Interviewer: The target is group 1 truncated hemoglobin from Bailinhaonella thermotolerans: MDLSVYERLGGSYTLARVIPHFYVRLLTDSALAGRLRGVDVGRLACRQLEFLGALMGGPPMGRDVDLAGAHRRLGITDGDFDRAVAHLAESLRAHGATAEEAEVVVECVGLFRDQIVSAPVDTA

The starting nanobody, numbered sequentially along its chain, is: QVQLQESGGGLVQAGGSLRLSCAASGNLDNIVLMGWYRQAPGKERELVAGILGNGATVYADSVKGRFTISRDNAKNTVYLQMNSLKPEDTAVYYCAVHLIRSRGGLRLEDYWGQGTQVTVSS

Predicted structure:
């Protein structure tokens, strides 16, 4: 029986340290910081911790994940998405993930690109 | 290897219901996401509904409140109950499973069904 990615990374203890670091990186990236204006970063970070745990086989969270609703007003482009997941990969590696582990997590997040990215022109 | 067998598509009048089934066989360890995508003519394939590895569900905005995904773990089968169907729901629906393999390198693997047509007439 293989360890889950969640277990390999050190579970909720590791993710609880990664996510704040990730958001500091986003907020200090001038290309991305404007997307987060007016956002309750603490609440978003809690939701992101739950989401990443769910992807990686962590504990049940007992409710639906509303990625599209959570990101609809942010105007996230494909370029913004790529930039953000690069920051996530860096935060994971800074907290003990191997390059291989960080890459798999980024690929898993990538399954939800279309839920997160807004249409590049006229959104309906 | 993983094999996916879809069933339950067809023609239905607007306002009607259909239930899709997807039976999975093979090595299903370490599922990240299992569920349903759809592709309408001239459009890109989109995630409709899925069950994450820890049991949480995700839905596209266009189907929330109308579609319900569920899983029978004993049979490795995922169901999509589609109620209040609209002509805009017309598409080929694909079952998919995304899972992590560790033998031979840590990687994400994707498996797809052949697709089942859902047609909603007005």
């Amino acid at each position: 029986m293989d360890l889950s990615v969640y277990e390999r990374l050190g579970g909720s203890y590791t993710l609880a340290r990664v996510i704040p670091h990730f958001y500091v990186r986003l907020l200090t990236d001038s290309a991305l910081a404007g997307r987060l204006r007016g956002v309750d970063v603490g609440r978003l970070a809690c939701r992101q911790l739950e989401f990443l745990g769910a992807l990686m086989g962590g504990p049940p969270m007992g409710r639906d994940v509303d990625l599209a609703g959570a990101h609809r007003r942010l105007g996230i482009t494909d370029g913004d998405f790529d930039r953000a997941v690069a920051h996530l990969a860096e935060s994971l590696r800074a907290h003990g993930a191997t390059a291989e582990e960080a890459e798999v997590v980024v690929e898993c997040v990538g399954l939800f690109r279309d839920q997160i990215v807004s249409a590049p022109v006229d959104t309906a | 290897q993983v094999q996916l067998q879809e069933s339950g598509g067809g023609l239905v009048q607007a306002g009607g219901s259909l239930r899709l089934s997807c039976a999975a066989s093979g090595n299903l360890d370490n599922i990240v996401l299992m569920g349903w995508y759809r592709q309408a003519p001239g459009k890109e394939r989109e995630l409709v509904a899925g069950i994450l590895g820890n049991g949480a569900t995700v839905y596209a905005d266009s189907v929330k409140g109308r579609f319900t995904i569920s899983r029978d773990n004993a049979k490795n089968t995922v169901y999509l109950q589609m109620n209040s169907l609209k002509p805009e729901d017309t598409a080929v629906y694909y079952c998919a499973v995304h899972l992590i393999r560790s033998r031979g390198g840590l990687r994400l693997e994707d498996y797809w069904g052949q697709g089942t047509q859902v047609t909603v007439s007005s």

Designer: Every structure and outcome here is a computed prediction, with no laboratory measurement behind it.

Interviewer: Binder A56 grazes target M61, R63 and V65, while binder S102 hydrogen-bonds to target D2. Should I prioritize A56G+S102T?

Designer: No, predicted binding falls. The variant has no reliable pose, so contacts cannot explain why.

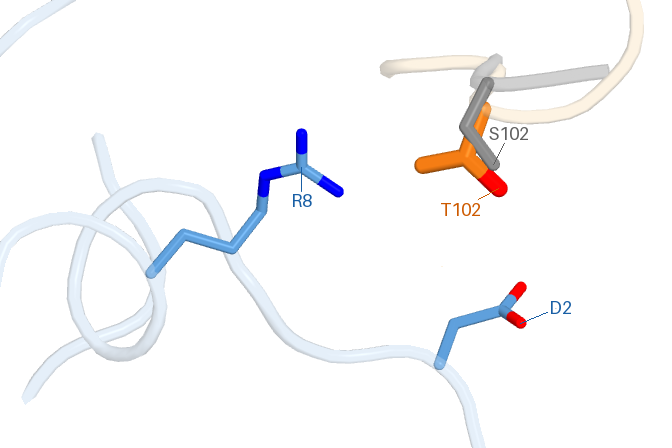
S102T near target D2 and R8, with the old side chain gray, the new one orange and target residues blue. These views use one predicted model apiece and draw its polar contacts as dashes; the description keeps to bonds found in a majority of the models.

Interviewer: What does S102L+L108I do? Besides that serine, it changes a leucine resting against target E107, C108 and L111.

Designer: It greatly weakens predicted binding and leaves the pose uncertain. Losing the serine hydroxyl or moving the leucine's branch point could be responsible.

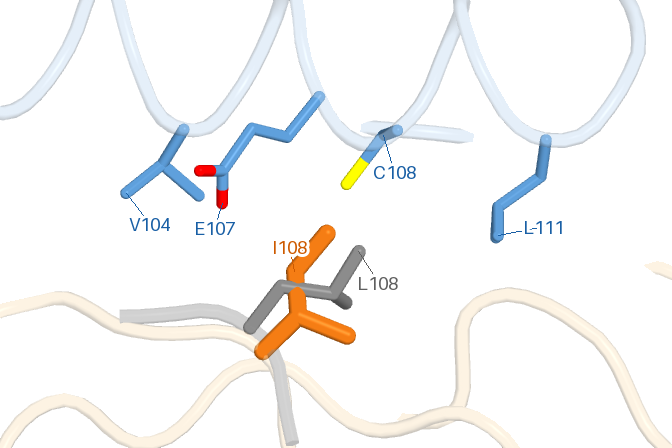
L108I beside target V104, E107, C108 and L111.

Interviewer: Binder L52 touches target A54, L55 and F112. Binder N54 meets target A54, P59 and P60, hydrogen-bonding to the P59 backbone. Would I regret ordering L52V+N54G?

Designer: No, predicted binding improves, making this the running best. V52 keeps only target F112 and G54 grazes target P60, but binder V32, T57 and L106 gain contacts with target L55, D64 and V5, respectively. Smaller residues may let the loops settle closer.

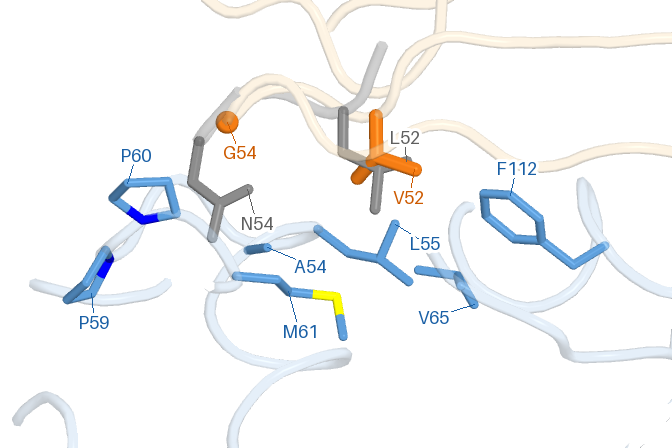
L52V+N54G near target A54, L55, P59, P60 and F112.

Interviewer: With binder V52 now against target F112 and binder S102 against target D2, is V52L+S102I a priority?

Designer: No, expected binding drops sharply, and no dependable pose emerges. A greasy isoleucine may suit the target's aspartate poorly, though neither edit is isolated.

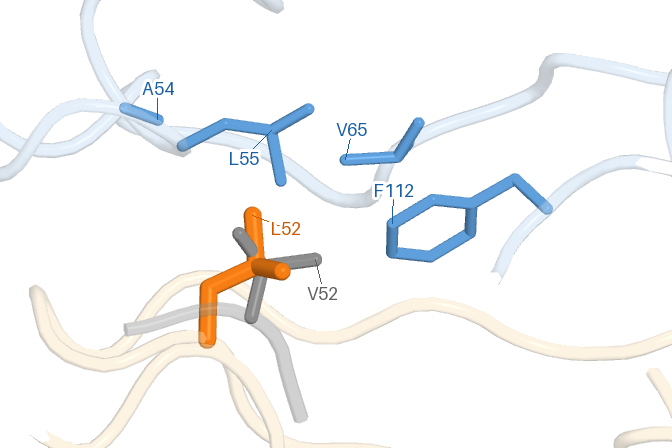
V52L among target A54, L55, V65 and F112.

Interviewer: Binder R103 forms a salt bridge with target D2, and binder G105 skims target E100. How does R103L+G105D affect binding?

Designer: Modelled binding is much weaker. L103 hardly reaches D2, and D105 puts a negative charge beside E100. The pair probably trades attraction for repulsion.

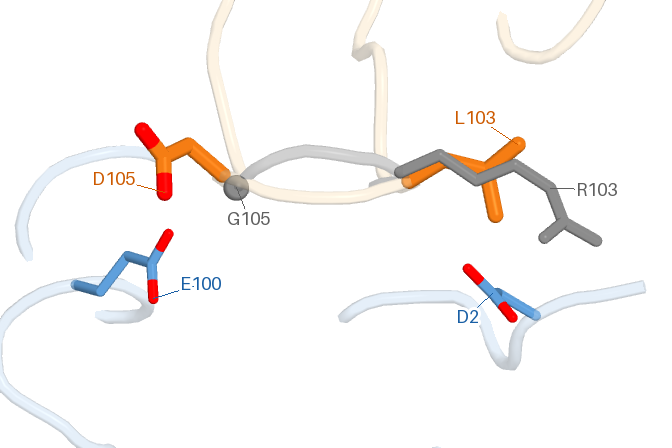
R103L+G105D beside target D2 and E100.

Interviewer: Binder V32 contacts target L55 and C108, while binder T57 hydrogen-bonds to target D64 and V65. Would I regret V32I+T57D?

Designer: Probably; predicted binding gets far worse. There is no trustworthy pose, but aspartate might repel D64, and isoleucine might crowd its neighbors.

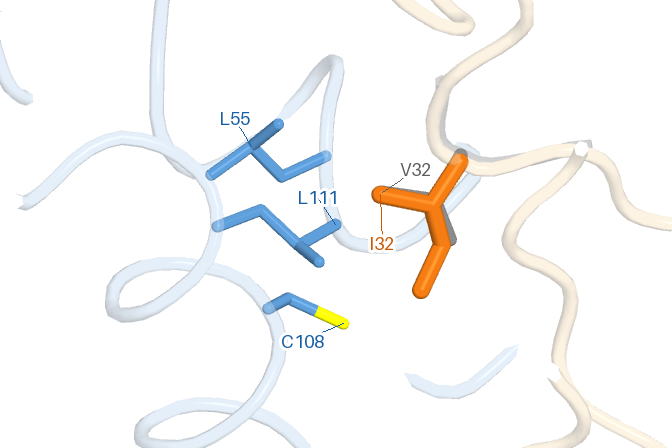
V32I laid onto the earlier design's pose, near target L55, C108 and L111.

Interviewer: Binder I100 touches target V104 and C108. Binder L106 lies against target V5, E100, E101 and V104, its backbone bonding to E100. Should I prioritize I100V+L106P?

Designer: No, computed binding falls. Binder V100 and L108 both lose target C108, while P106 loses target V5 and the hydrogen bond. Shorter reach and proline's missing amide hydrogen are plausible causes.

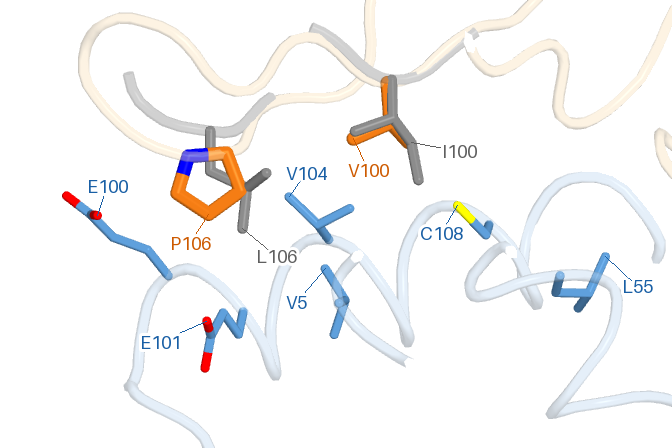
I100V+L106P near target V5, E100, E101, V104 and C108.

Interviewer: What does L33Y+L106Y do? It replaces that same L106, plus a leucine touching target L111 and F112.

Designer: It weakens predicted binding severely, with no settled pose. One or both sites may accommodate a tyrosine ring poorly.

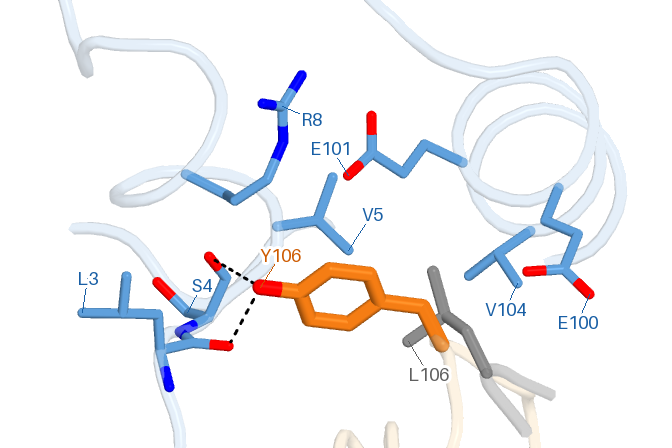
L106Y near target V5, R8, E100, E101 and V104.

Interviewer: Binder V52 touches target F112, and binder D110 has no steady partner on the target. Is V52L+D110S an order I'd regret?

Designer: No, it improves predicted binding and becomes the running best. L52 adds target L55, which binder V32 gives up, and S110 makes no steady contact. Either edit could be helping, but leucine's tolerance here suggests S102I was the problem in V52L+S102I.

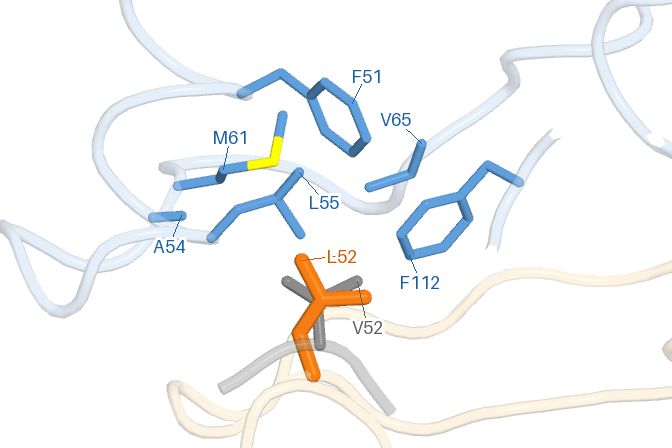
V52L near target F51, A54, L55 and F112.

Interviewer: Binder D29 makes no lasting target contact, while binder T57 bonds to target D64 and V65. Does D29S+T57N deserve priority?

Designer: Yes, expected binding rises, and both edits carry forward. N57 keeps the backbone bonds and rests against D64, without threonine's side-chain bond. Binder L52 now reaches target F51. Better seating may help, though D29S could also contribute.

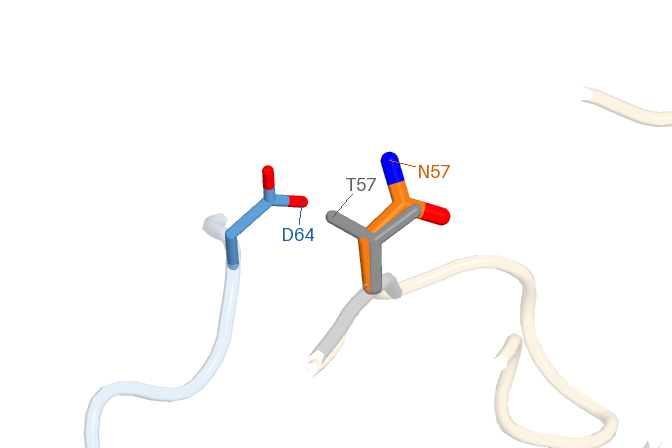
T57N beside target D64.

Interviewer: Binder L52 now sits against target F51 and F112, and binder S102 bonds to target D2. What happens with L52R+S102N?

Designer: Predicted binding weakens greatly, and the pose is unresolved. Burying a charge between aromatic rings is probably costly, and replacing the serine may add to that.

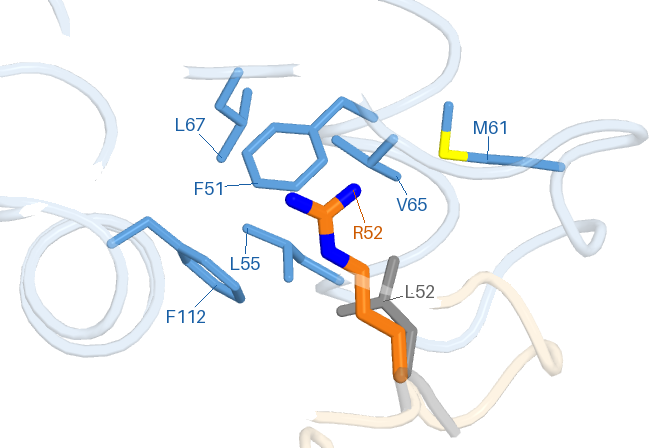
L52R laid onto the earlier design's pose, among target F51, L55, V65 and F112.

Interviewer: Would I regret L52P+R107Y? It changes the same leucine and an arginine that brushes target V104.

Designer: Probably; modelled binding is far worse. P52 keeps target F112 but loses F51, and Y107 still only brushes V104. Despite some new contacts elsewhere, binder N57 loses its backbone pairing with target V65, suggesting that proline distorts CDR2.

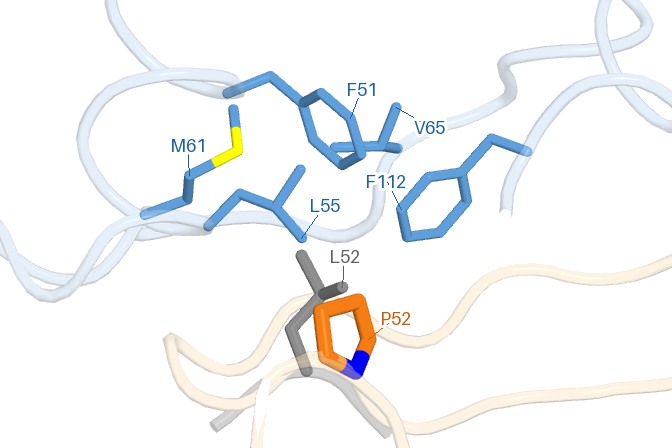
L52P near target F51, L55, V65 and F112.

Interviewer: Binder V32 touches target C108, and binder N57 holds target D64 and V65. Should I prioritize V32W+N57K?

Designer: No, predicted binding falls steeply. W32 adds target L55 and M56, and K57 keeps asparagine's contacts. However, binder L52 loses target F51, and binder I100 and L106 lose target V5. The large ring may wedge the surfaces apart.

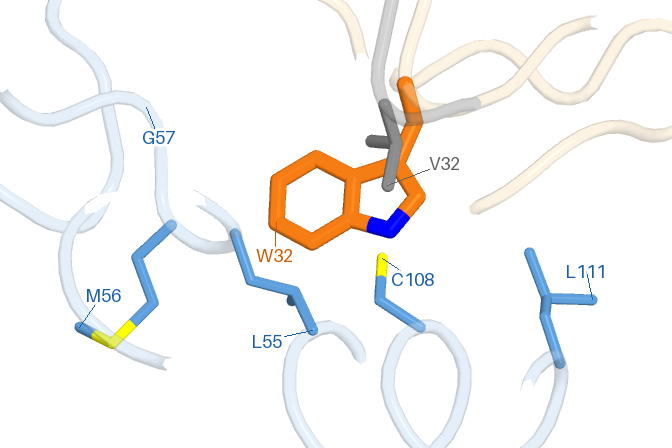
V32W near target L55, M56, C108 and L111.

Interviewer: Starting from those same contacts, what does V32Y+N57W do?

Designer: It greatly weakens computed binding. Y32 leaves target C108 for V5, L55 and M56, bonding to the V5 and M56 backbones. W57 spreads over target G62, R63 and D64, pairing backbones with R63 and V65. Binder L106 loses target V5, so added bulk may again displace useful packing.

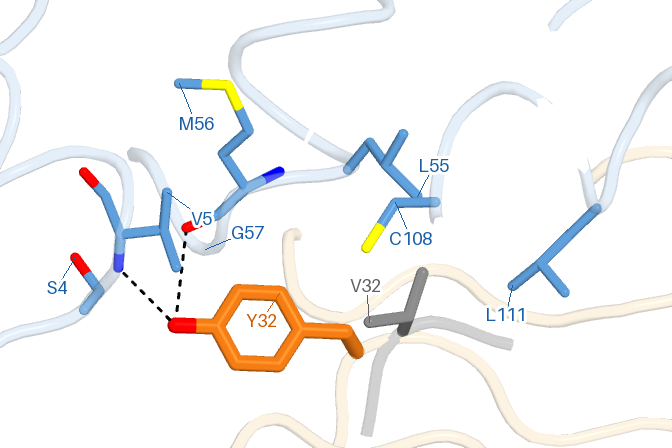
V32Y near target V5, L55, M56 and C108.

Interviewer: Binder N57 lies along target D64 and V65, and binder G105 just reaches target E100. Would I regret N57T+G105K?

Designer: Not really; predicted binding is about unchanged, and the running best stays. T57 keeps the backbone bonds and regains its side-chain bond to D64. K105 leans on E100 without forming a salt bridge. Both edits may be neutral, or their effects may cancel.

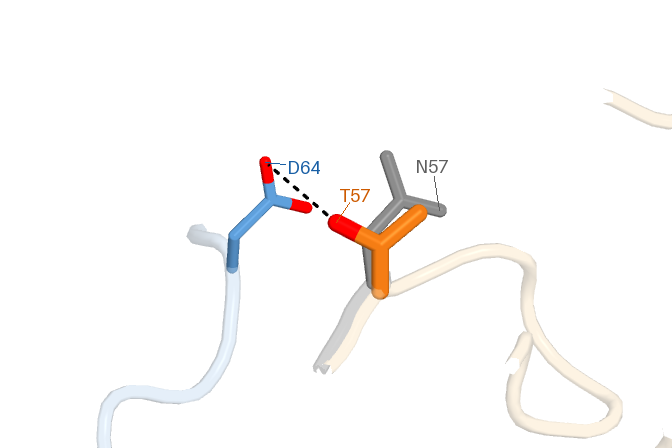
N57T beside target D64.

Interviewer: Binder L106 covers target V5, E100, E101 and V104, while binder L108 covers target E107, C108 and L111. Should L106Y+L108S be a priority?

Designer: No, expected binding drops a long way. Y106 gains target R8 and a bond to the target L3 backbone, but loses V104. S108 only hydrogen-bonds to E107. The new polar bonds probably cannot repay the lost hydrophobic packing.

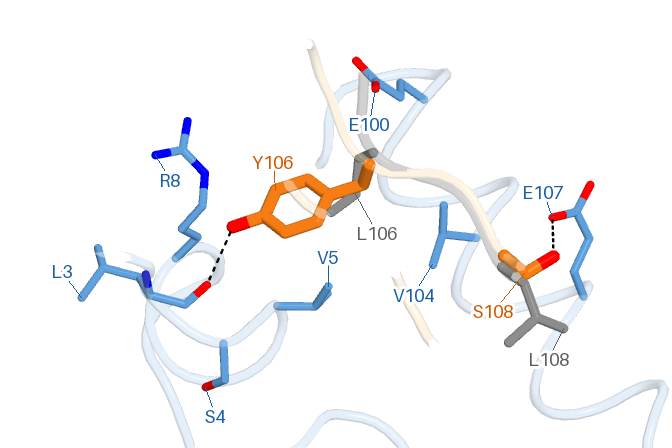
L106Y+L108S near target L3, V5, R8, V104 and E107.

Interviewer: Binder L52 contacts target F51 and F112, and binder G54 grazes target P60. What does L52T+G54P do?

Designer: It weakens predicted binding. T52 exchanges target F51 for L55, and P54 presses on target A54 and P60. Binder N57 loses its backbone bond to target D64, and binder L108 loses target C108. A stiffer loop or a more polar position 52 may shift the fit.

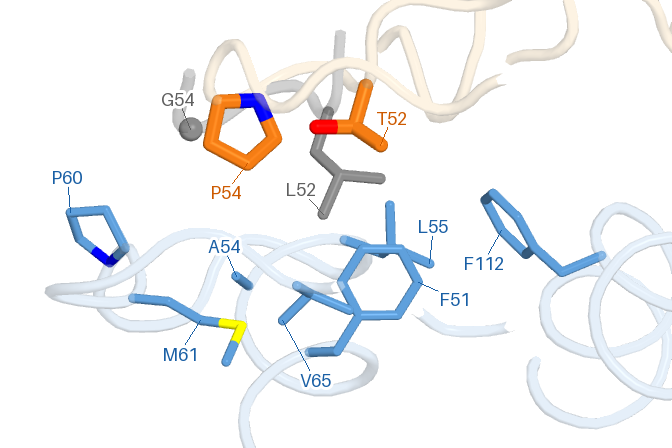
L52T+G54P near target F51, A54, L55, P60 and F112.

Interviewer: Which design comes out best overall?

Designer: The one carrying D29S+N54G+T57N+D110S, with position 52 back to leucine. It has a confidently modelled interface and is predicted to bind far better than the start: QVQLQESGGGLVQAGGSLRLSCAASGNLSNIVLMGWYRQAPGKERELVAGILGGGANVYADSVKGRFTISRDNAKNTVYLQMNSLKPEDTAVYYCAVHLIRSRGGLRLESYWGQGTQVTVSS

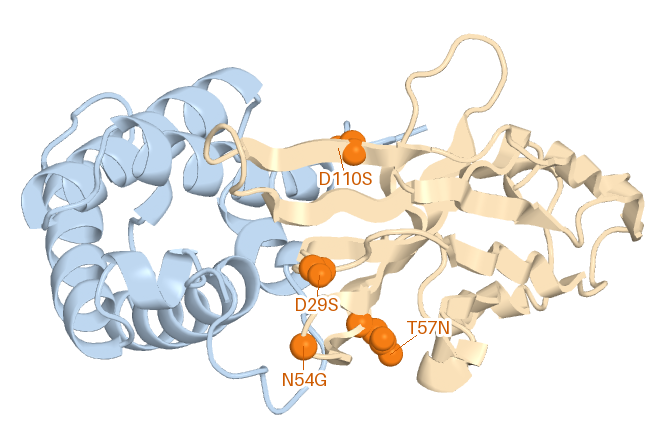
The final complex, with the target pale blue, the binder pale orange and side chains that differ from the start as orange spheres.

Interviewer: What does this target want from a binder?

Designer: The predictions favor medium-sized aliphatic side chains on its helices. Binder L33 and L52 meet target F112, with L52 also reaching F51. Binder V32, I100 and L108 surround target C108, and binder L106 spans target V5 and V104.

Around that core, they favor glycine at binder position 54, and asparagine or threonine at 57, whose backbone bonds to target D64 and V65. They also favor keeping binder S102 and R103 near target D2. Salt bridges from binder D61 and K64 to target R72 and D66 are present but untested.

Because the edits come in pairs, these preferences are inferences. The predictions discourage aromatic rings at binder positions 32 and 106, proline in the contact loops, charge at 52, replacing S102 or L108, and acidic residues facing target D64 or E100.